Biochemist: How does a small helical binder cover an oily patch bordered by charged and polar side chains? That is the problem posed by this site on a phage XkdN-like protein.

The target sequence is: MRYTALKSCRIGGKNYNKGDIIQPDELSAYEGLKLVRYGILCELPINAEEMVEPIQFVVSIPILSQDGKSINCTADDVTEIFRVLQMSATDAAEYIKNINSDSVCDVLGAVDTRKTVLAAISKHTTEQEEDSGGDE

The starting minibinder is: SVAIVNLFRSVFDQLSEYMTLSELQEFLRTFDNIPSKQAERIKDDPEEYREFMRHRRRLKREIEREIRKQQ

Co-folded model of the target and the binder:
């Protein structure tokens, strides 16, 4: 099974860029499946006729205040989470209006302690629930 | 709080072996920035602050070790 890299990564001590092809002898089948689930790799079709879009399970973020509860985040979700956490509270609160991922908002609500940010997350979540209906 | 350090721990444990050196260095910079800003809000609880700093220092050393392995 060949793969293509969906983002820059390091596998087996070798660096890859987005779009690079990874040969089946460069990683185990287990690592290949794992990295596809993480959204780092995409499987290339056998016989190159069609591509299958996999369900992506990336990073499981445990919420320690709740028994064994975890939030599954894509690599893009993780990037968004870290971006918000590095902003000032004012900038983060404004940026949150652009976040469409429920997973990002759930993680930020569980880990951020800045009251302005938490209020913005709550308001945004409420507005999305009222606006649900295919508008993006 | 400890919740944000646990977020970084989860990402590191699951993805660190697949990060490039540049990504690990950026991850470390992010980690140094984010947990420090959160620590400012828990200084009023010395026990919580010590626990936070203990977990933060441990994870920072592990990130730095991984960076050294790739250099």
């Amino acid at each position: 099974m060949r793969y293509t890299a969906l983002k820059s990564c390091r596998i087996g001590g070798k660096n890859y860029n987005k779009g690079d092809i990874i040969q089946p002898d460069e990683l185990s089948a287990y690592e290949g499946l794992k990295l596809v689930r993480y959204g780092i790799l995409c499987e290339l079709p056998i016989n190159a006729e069609e591509m299958v879009e996999p369900i992506q399970f990336v990073v499981s973020i445990p919420i320690l205040s709740q028994d064994g509860k975890s939030i599954n985040c894509t690599a893009d979700d993780v990037t968004e989470i870290f971006r918000v956490l590095q902003m000032s509270a004012t900038d983060a609160a404004e940026y949150i209006k652009n976040i469409n991922s429920d997973s990002v908002c759930d993680v930020l609500g569980a880990v951020d302690t800045r009251k302005t940010v938490l209020a913005a997350i709550s308001k945004h979540t409420t507005e999305q629930e009222e606006d649900s209906g295919g508008d993006e | 709080s400890v919740a944000i350090v646990n977020l970084f721990r989860s990402v590191f444990d699951q993805l660190s072996e697949y990060m490039t050196l540049s990504e690990l260095q950026e991850f470390l910079r992010t980690f140094d920035n984010i947990p420090s800003k959160q620590a400012e809000r828990i200084k009023d609880d010395p026990e919580e602050y010590r626990e936070f700093m203990r977990h933060r220092r441990r994870l920072k050393r592990e990130i730095e070790r991984e960076i050294r392995k790739q250099q």

Structural biologist: Every structure here is computed, and each verdict on binding is a prediction drawn from a modeled interface, not a measurement. The binder's first two helices cover the target's nonpolar residues, including V78, F82, L85 and V111, while binder Y18 reaches target L35 and Y38. We compare each mutant with the template, the best design so far.

Biochemist: What does the swap Q38K do in the binder's second helix?

Structural biologist: It gives a predicted loss. Q38 hydrogen-bonds to target T113. Lysine trades that for a salt bridge with target D112, but also brings its positive charge near target R114, which may outweigh the new pairing.

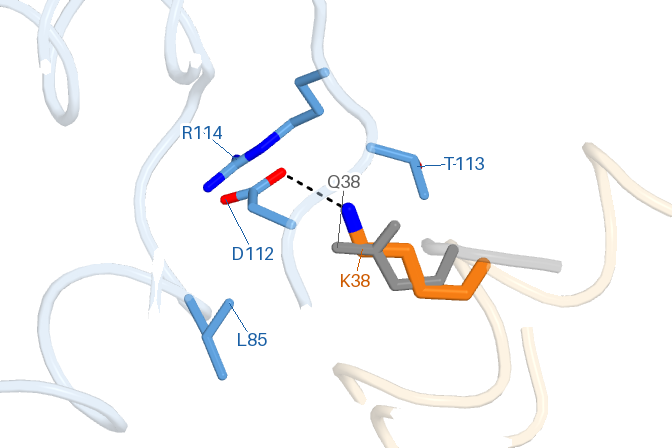
Q38K beside target D112, T113 and R114, with the old side chain gray, the new one orange and target residues blue. Throughout, dashed lines are the polar contacts of just the one model drawn; the discussion ignores those that don't recur across predictions.

Biochemist: And Q38K together with S1A, at the binder's tip?

Structural biologist: Again a predicted loss. S1 only grazes target V111 and T113, and alanine makes no lasting contact. The lysine meets the same mixed charges and, having already lowered the prediction alone, is the likelier cause.

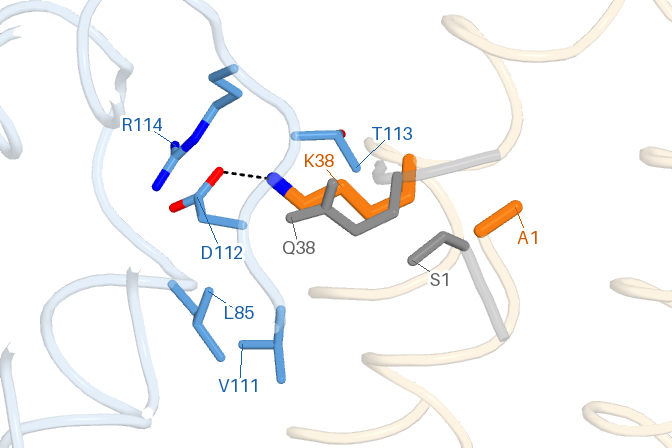
Q38K and S1A with target V111, D112, T113 and R114.

Biochemist: What about V11M, in the first helix?

Structural biologist: The prediction is a loss. Methionine lies against target V78 and F82, just as valine does, but binder L7 loses touch with F82. Perhaps the longer chain disturbs its neighbors' fit.

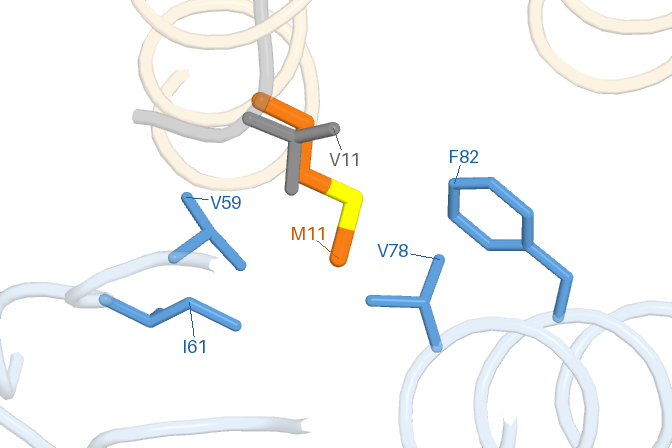
V11M among target V59, I61, V78 and F82.

Biochemist: How do S1Q and L15M fare?

Structural biologist: Essentially no predicted change. Glutamine at the tip finds no stable partner. Binder L15 rests on target Y38 and V59, whereas methionine keeps only V59, so that contact with Y38 seems dispensable.

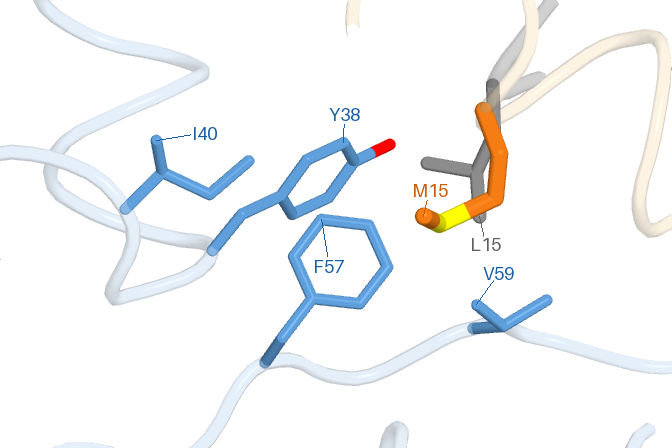
L15M near target Y38, I40, F57 and V59.

Biochemist: What happens with P35M, in the second helix?

Structural biologist: A predicted gain, and this mutant becomes the template. Neither residue holds a contact with the target, so the effect is presumably indirect. Proline lacks the backbone NH a helix uses for hydrogen bonding, and replacing it may let this stretch settle differently. Nearby, binder N33 gains a hydrogen bond to target Q86, and binder K37 now leans on that same residue, although a few contacts elsewhere disappear.

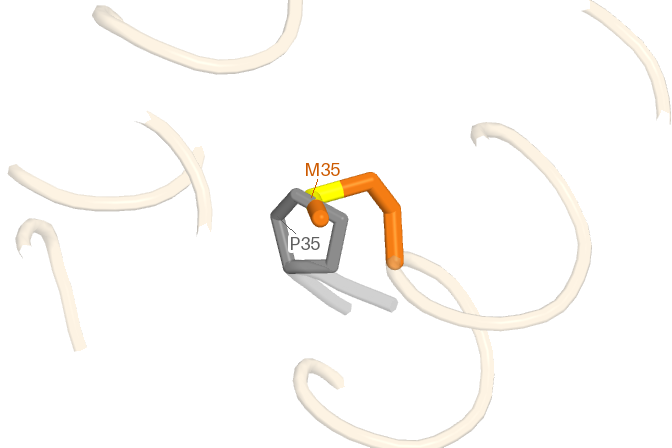
P35M, with no target residue close enough to be drawn.

Biochemist: With M35 in place, what does F27W do?

Structural biologist: It brings a predicted loss. Both rings sit against target F82, so tryptophan adds bulk without a new partner. Contacts elsewhere shift in both directions and offer no clear explanation.

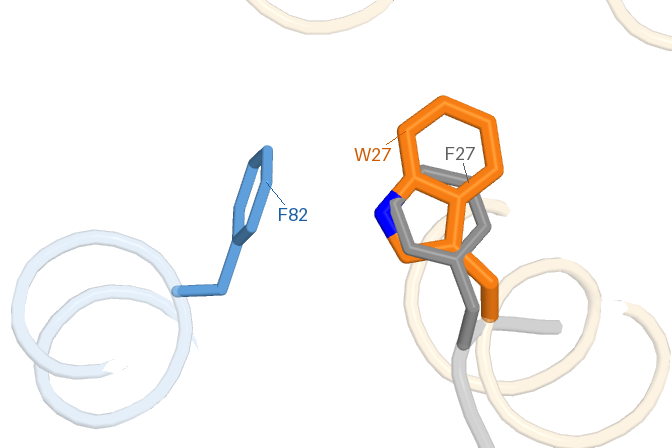
F27W against target F82.

Biochemist: And N6S with E17D, both in the first helix?

Structural biologist: The prediction holds level. Serine keeps asparagine's contact with target L64. In this template, binder E17 lies near another negative charge, target E31, while the shorter aspartate only skims target R10. Any relief from repulsion doesn't show in the pair's outcome.

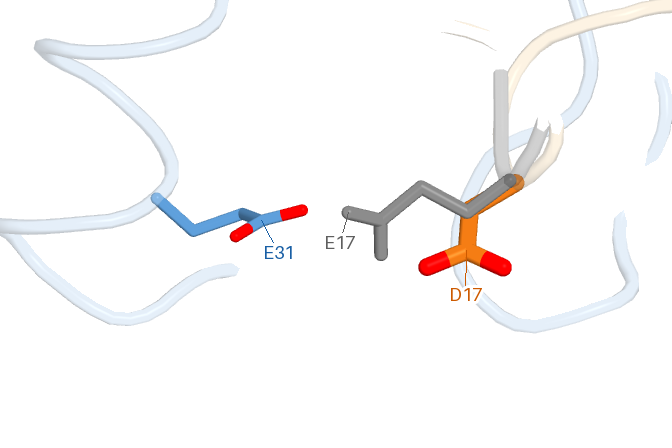
E17D near target E31.

Biochemist: What about A3T?

Structural biologist: No real change is predicted. Threonine meets target V111 as alanine does, suggesting room for a slightly larger side chain. Binder Q38's hydrogen bond to target T113 drops out at no evident cost.

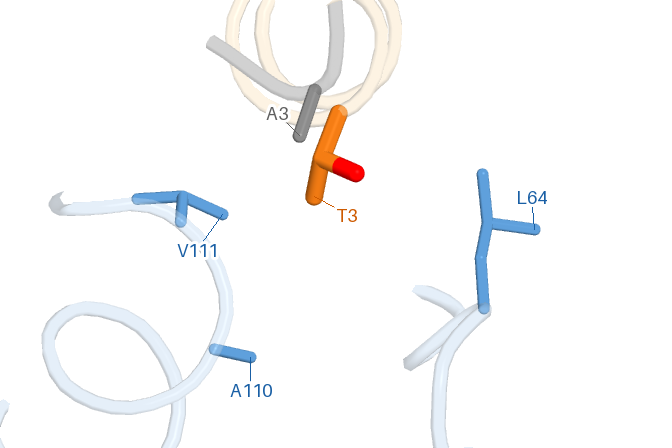
A3T beside target L64, A110 and V111.

Biochemist: How about L7W with T30I?

Structural biologist: That pair yields a predicted loss. Binder L7 nestles among target I61, F82 and V111; tryptophan gives up V111 and reaches V78, I81 and V107. Isoleucine at binder position 30 keeps target F82 and adds Q86, while binder N33 loses its hydrogen bond to Q86. Either swap could be crowding the interface, and touching more residues need not mean fitting better.

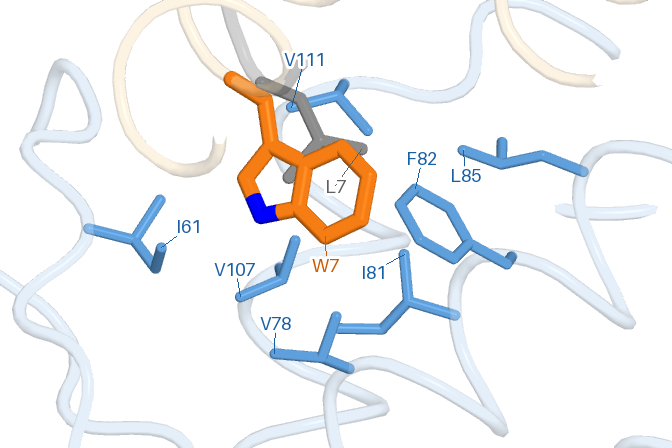
L7W among target I61, V78, I81, F82, L85, V107 and V111.

Biochemist: What comes of A3E and I34F?

Structural biologist: A large predicted loss. Glutamate keeps target V111 and adds contacts along target I63 to S65, including hydrogen bonds. But where binder I34 touches target F82, L85 and Q86, phenylalanine retains only L85, and binder T30 and N33 lose their contacts too. A poorly fitting ring or a charge in oily surroundings could be responsible; this mutant cannot separate them.

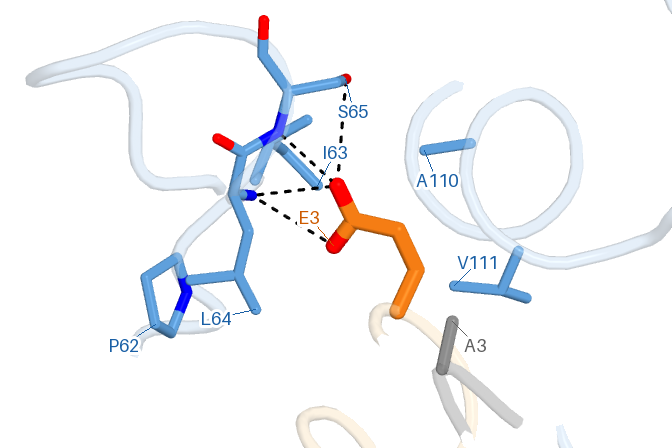
A3E beside target I63, L64, S65 and V111.

Biochemist: And S10E with T20I?

Structural biologist: They are a predicted draw. Binder S10 just brushes target S60 to P62, and glutamate settles against P62. In the loop after the first helix, isoleucine touches target S8 and C9 as threonine does. Neither position seems very demanding.

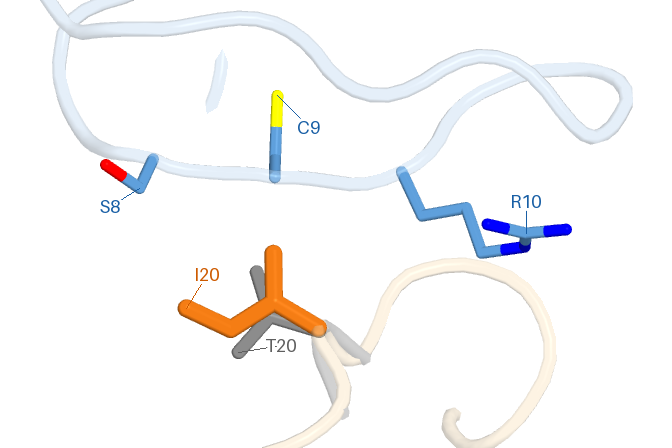
T20I beside target S8, C9 and R10.

Biochemist: What does L7M do?

Structural biologist: It leaves predicted binding about where it was. Methionine preserves leucine's contacts with target I61, F82 and V111 and adds I81, L85 and V107, while binder I34 parts from F82. A flexible nonpolar chain appears to suit this pocket as well as leucine does.

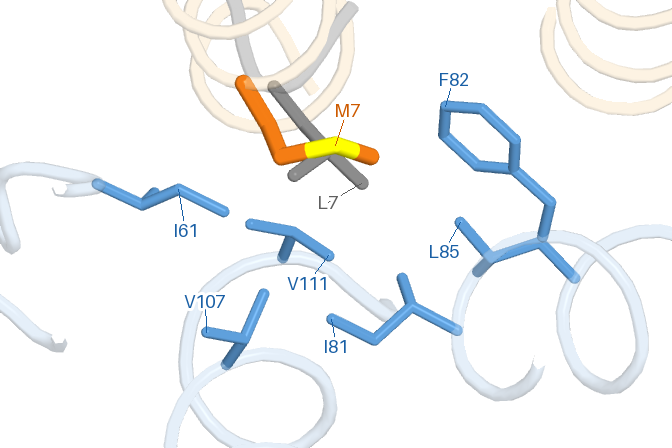
L7M among target I61, I81, F82, L85, V107 and V111.

Biochemist: And A3I with L7Q?

Structural biologist: The predicted loss is large. The binder can no longer be placed reliably, so there are no new contacts to read. Glutamine would put a polar amide in leucine's oily pocket, a plausible cause, though isoleucine might also be too big where alanine meets target V111.

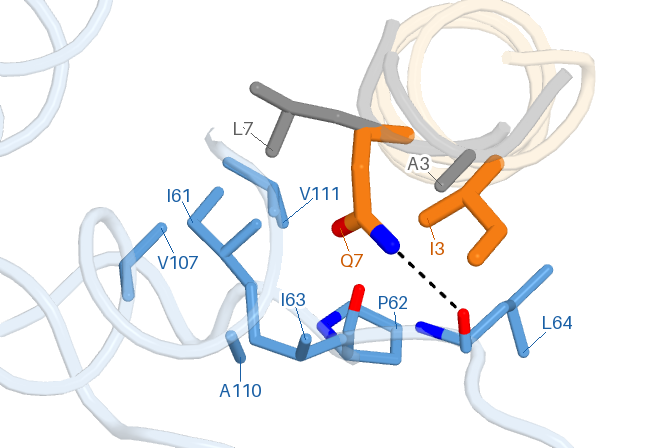
L7Q and A3I with target I61, L64, V107 and V111.

Biochemist: What about L15S with Y18W, toward the end of the first helix?

Structural biologist: Together they give a predicted gain and make the new template. Serine gives up leucine's contact with target Y38 and only glances off F57 and V59. Tryptophan keeps tyrosine's backbone hydrogen bond to target R10 and its contacts with L35, Y38 and I40, but drops the hydrogen bonds to target E31 and K34. The broader ring may cover this nonpolar patch better, with serine making room, but neither swap appears alone to confirm that.

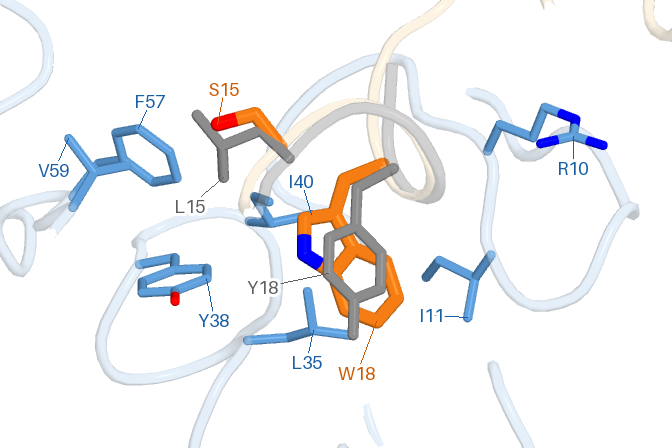
Y18W and L15S with target R10, L35, Y38, I40, F57 and V59.

Biochemist: From there, how do F8A and Q14N fare?

Structural biologist: They suffer a large predicted loss. Binder F8 lies against target F82, which alanine no longer reaches. Asparagine keeps Q14's contact with target V59 but, being a carbon shorter, misses its hydrogen bond to the backbone of target S60. Either missing interaction could matter, or both.

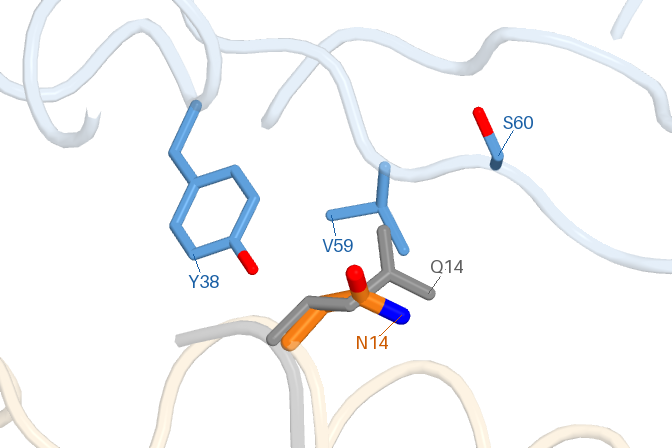
Q14N near target Y38, V59 and S60.

Biochemist: And F27L with N33T?

Structural biologist: Predicted binding is practically unchanged. Leucine still meets target F82, so an aromatic ring seems unnecessary there. Threonine loses N33's hydrogen bond to target Q86, and binder S16 gains one to target R10.

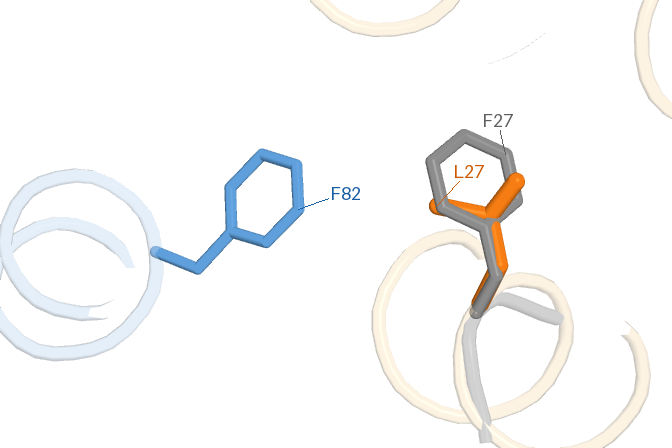
F27L against target F82.

Biochemist: Which design comes out best overall?

Structural biologist: The template carrying L15S, Y18W and P35M. It shows a large predicted gain over the start, with a confidently modeled interface.

Its sequence is: SVAIVNLFRSVFDQSSEWMTLSELQEFLRTFDNIMSKQAERIKDDPEEYREFMRHRRRLKREIEREIRKQQ

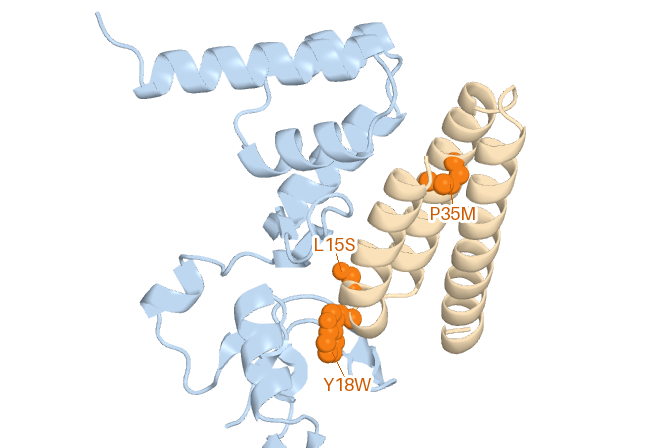
The final complex, with the target pale blue, the binder pale orange and the side chains that differ from the start as orange spheres.

Biochemist: So what does this target want from a binder?

Structural biologist: The predictions favor well-fitted nonpolar side chains around target F82 and its neighbors. On the binder, that means leucine or methionine at 7, valine at 11, phenylalanine or leucine at 27, and probably keeping F8 and I34. At the patch formed by target L35, Y38 and I40, they favor tryptophan at binder position 18 paired with serine at 15. Binder Q14 looks worth keeping for its hydrogen bond to the target backbone, and methionine is preferred to proline at 35.

They disfavor extra bulk at binder positions 11 and 27, and lysine at 38, near target R114. Tryptophan or glutamine at 7 and phenylalanine at 34 are also suspect, although each appears only alongside another swap. Throughout, the predictions favor side chains that fit the surface over ones that merely touch more of it.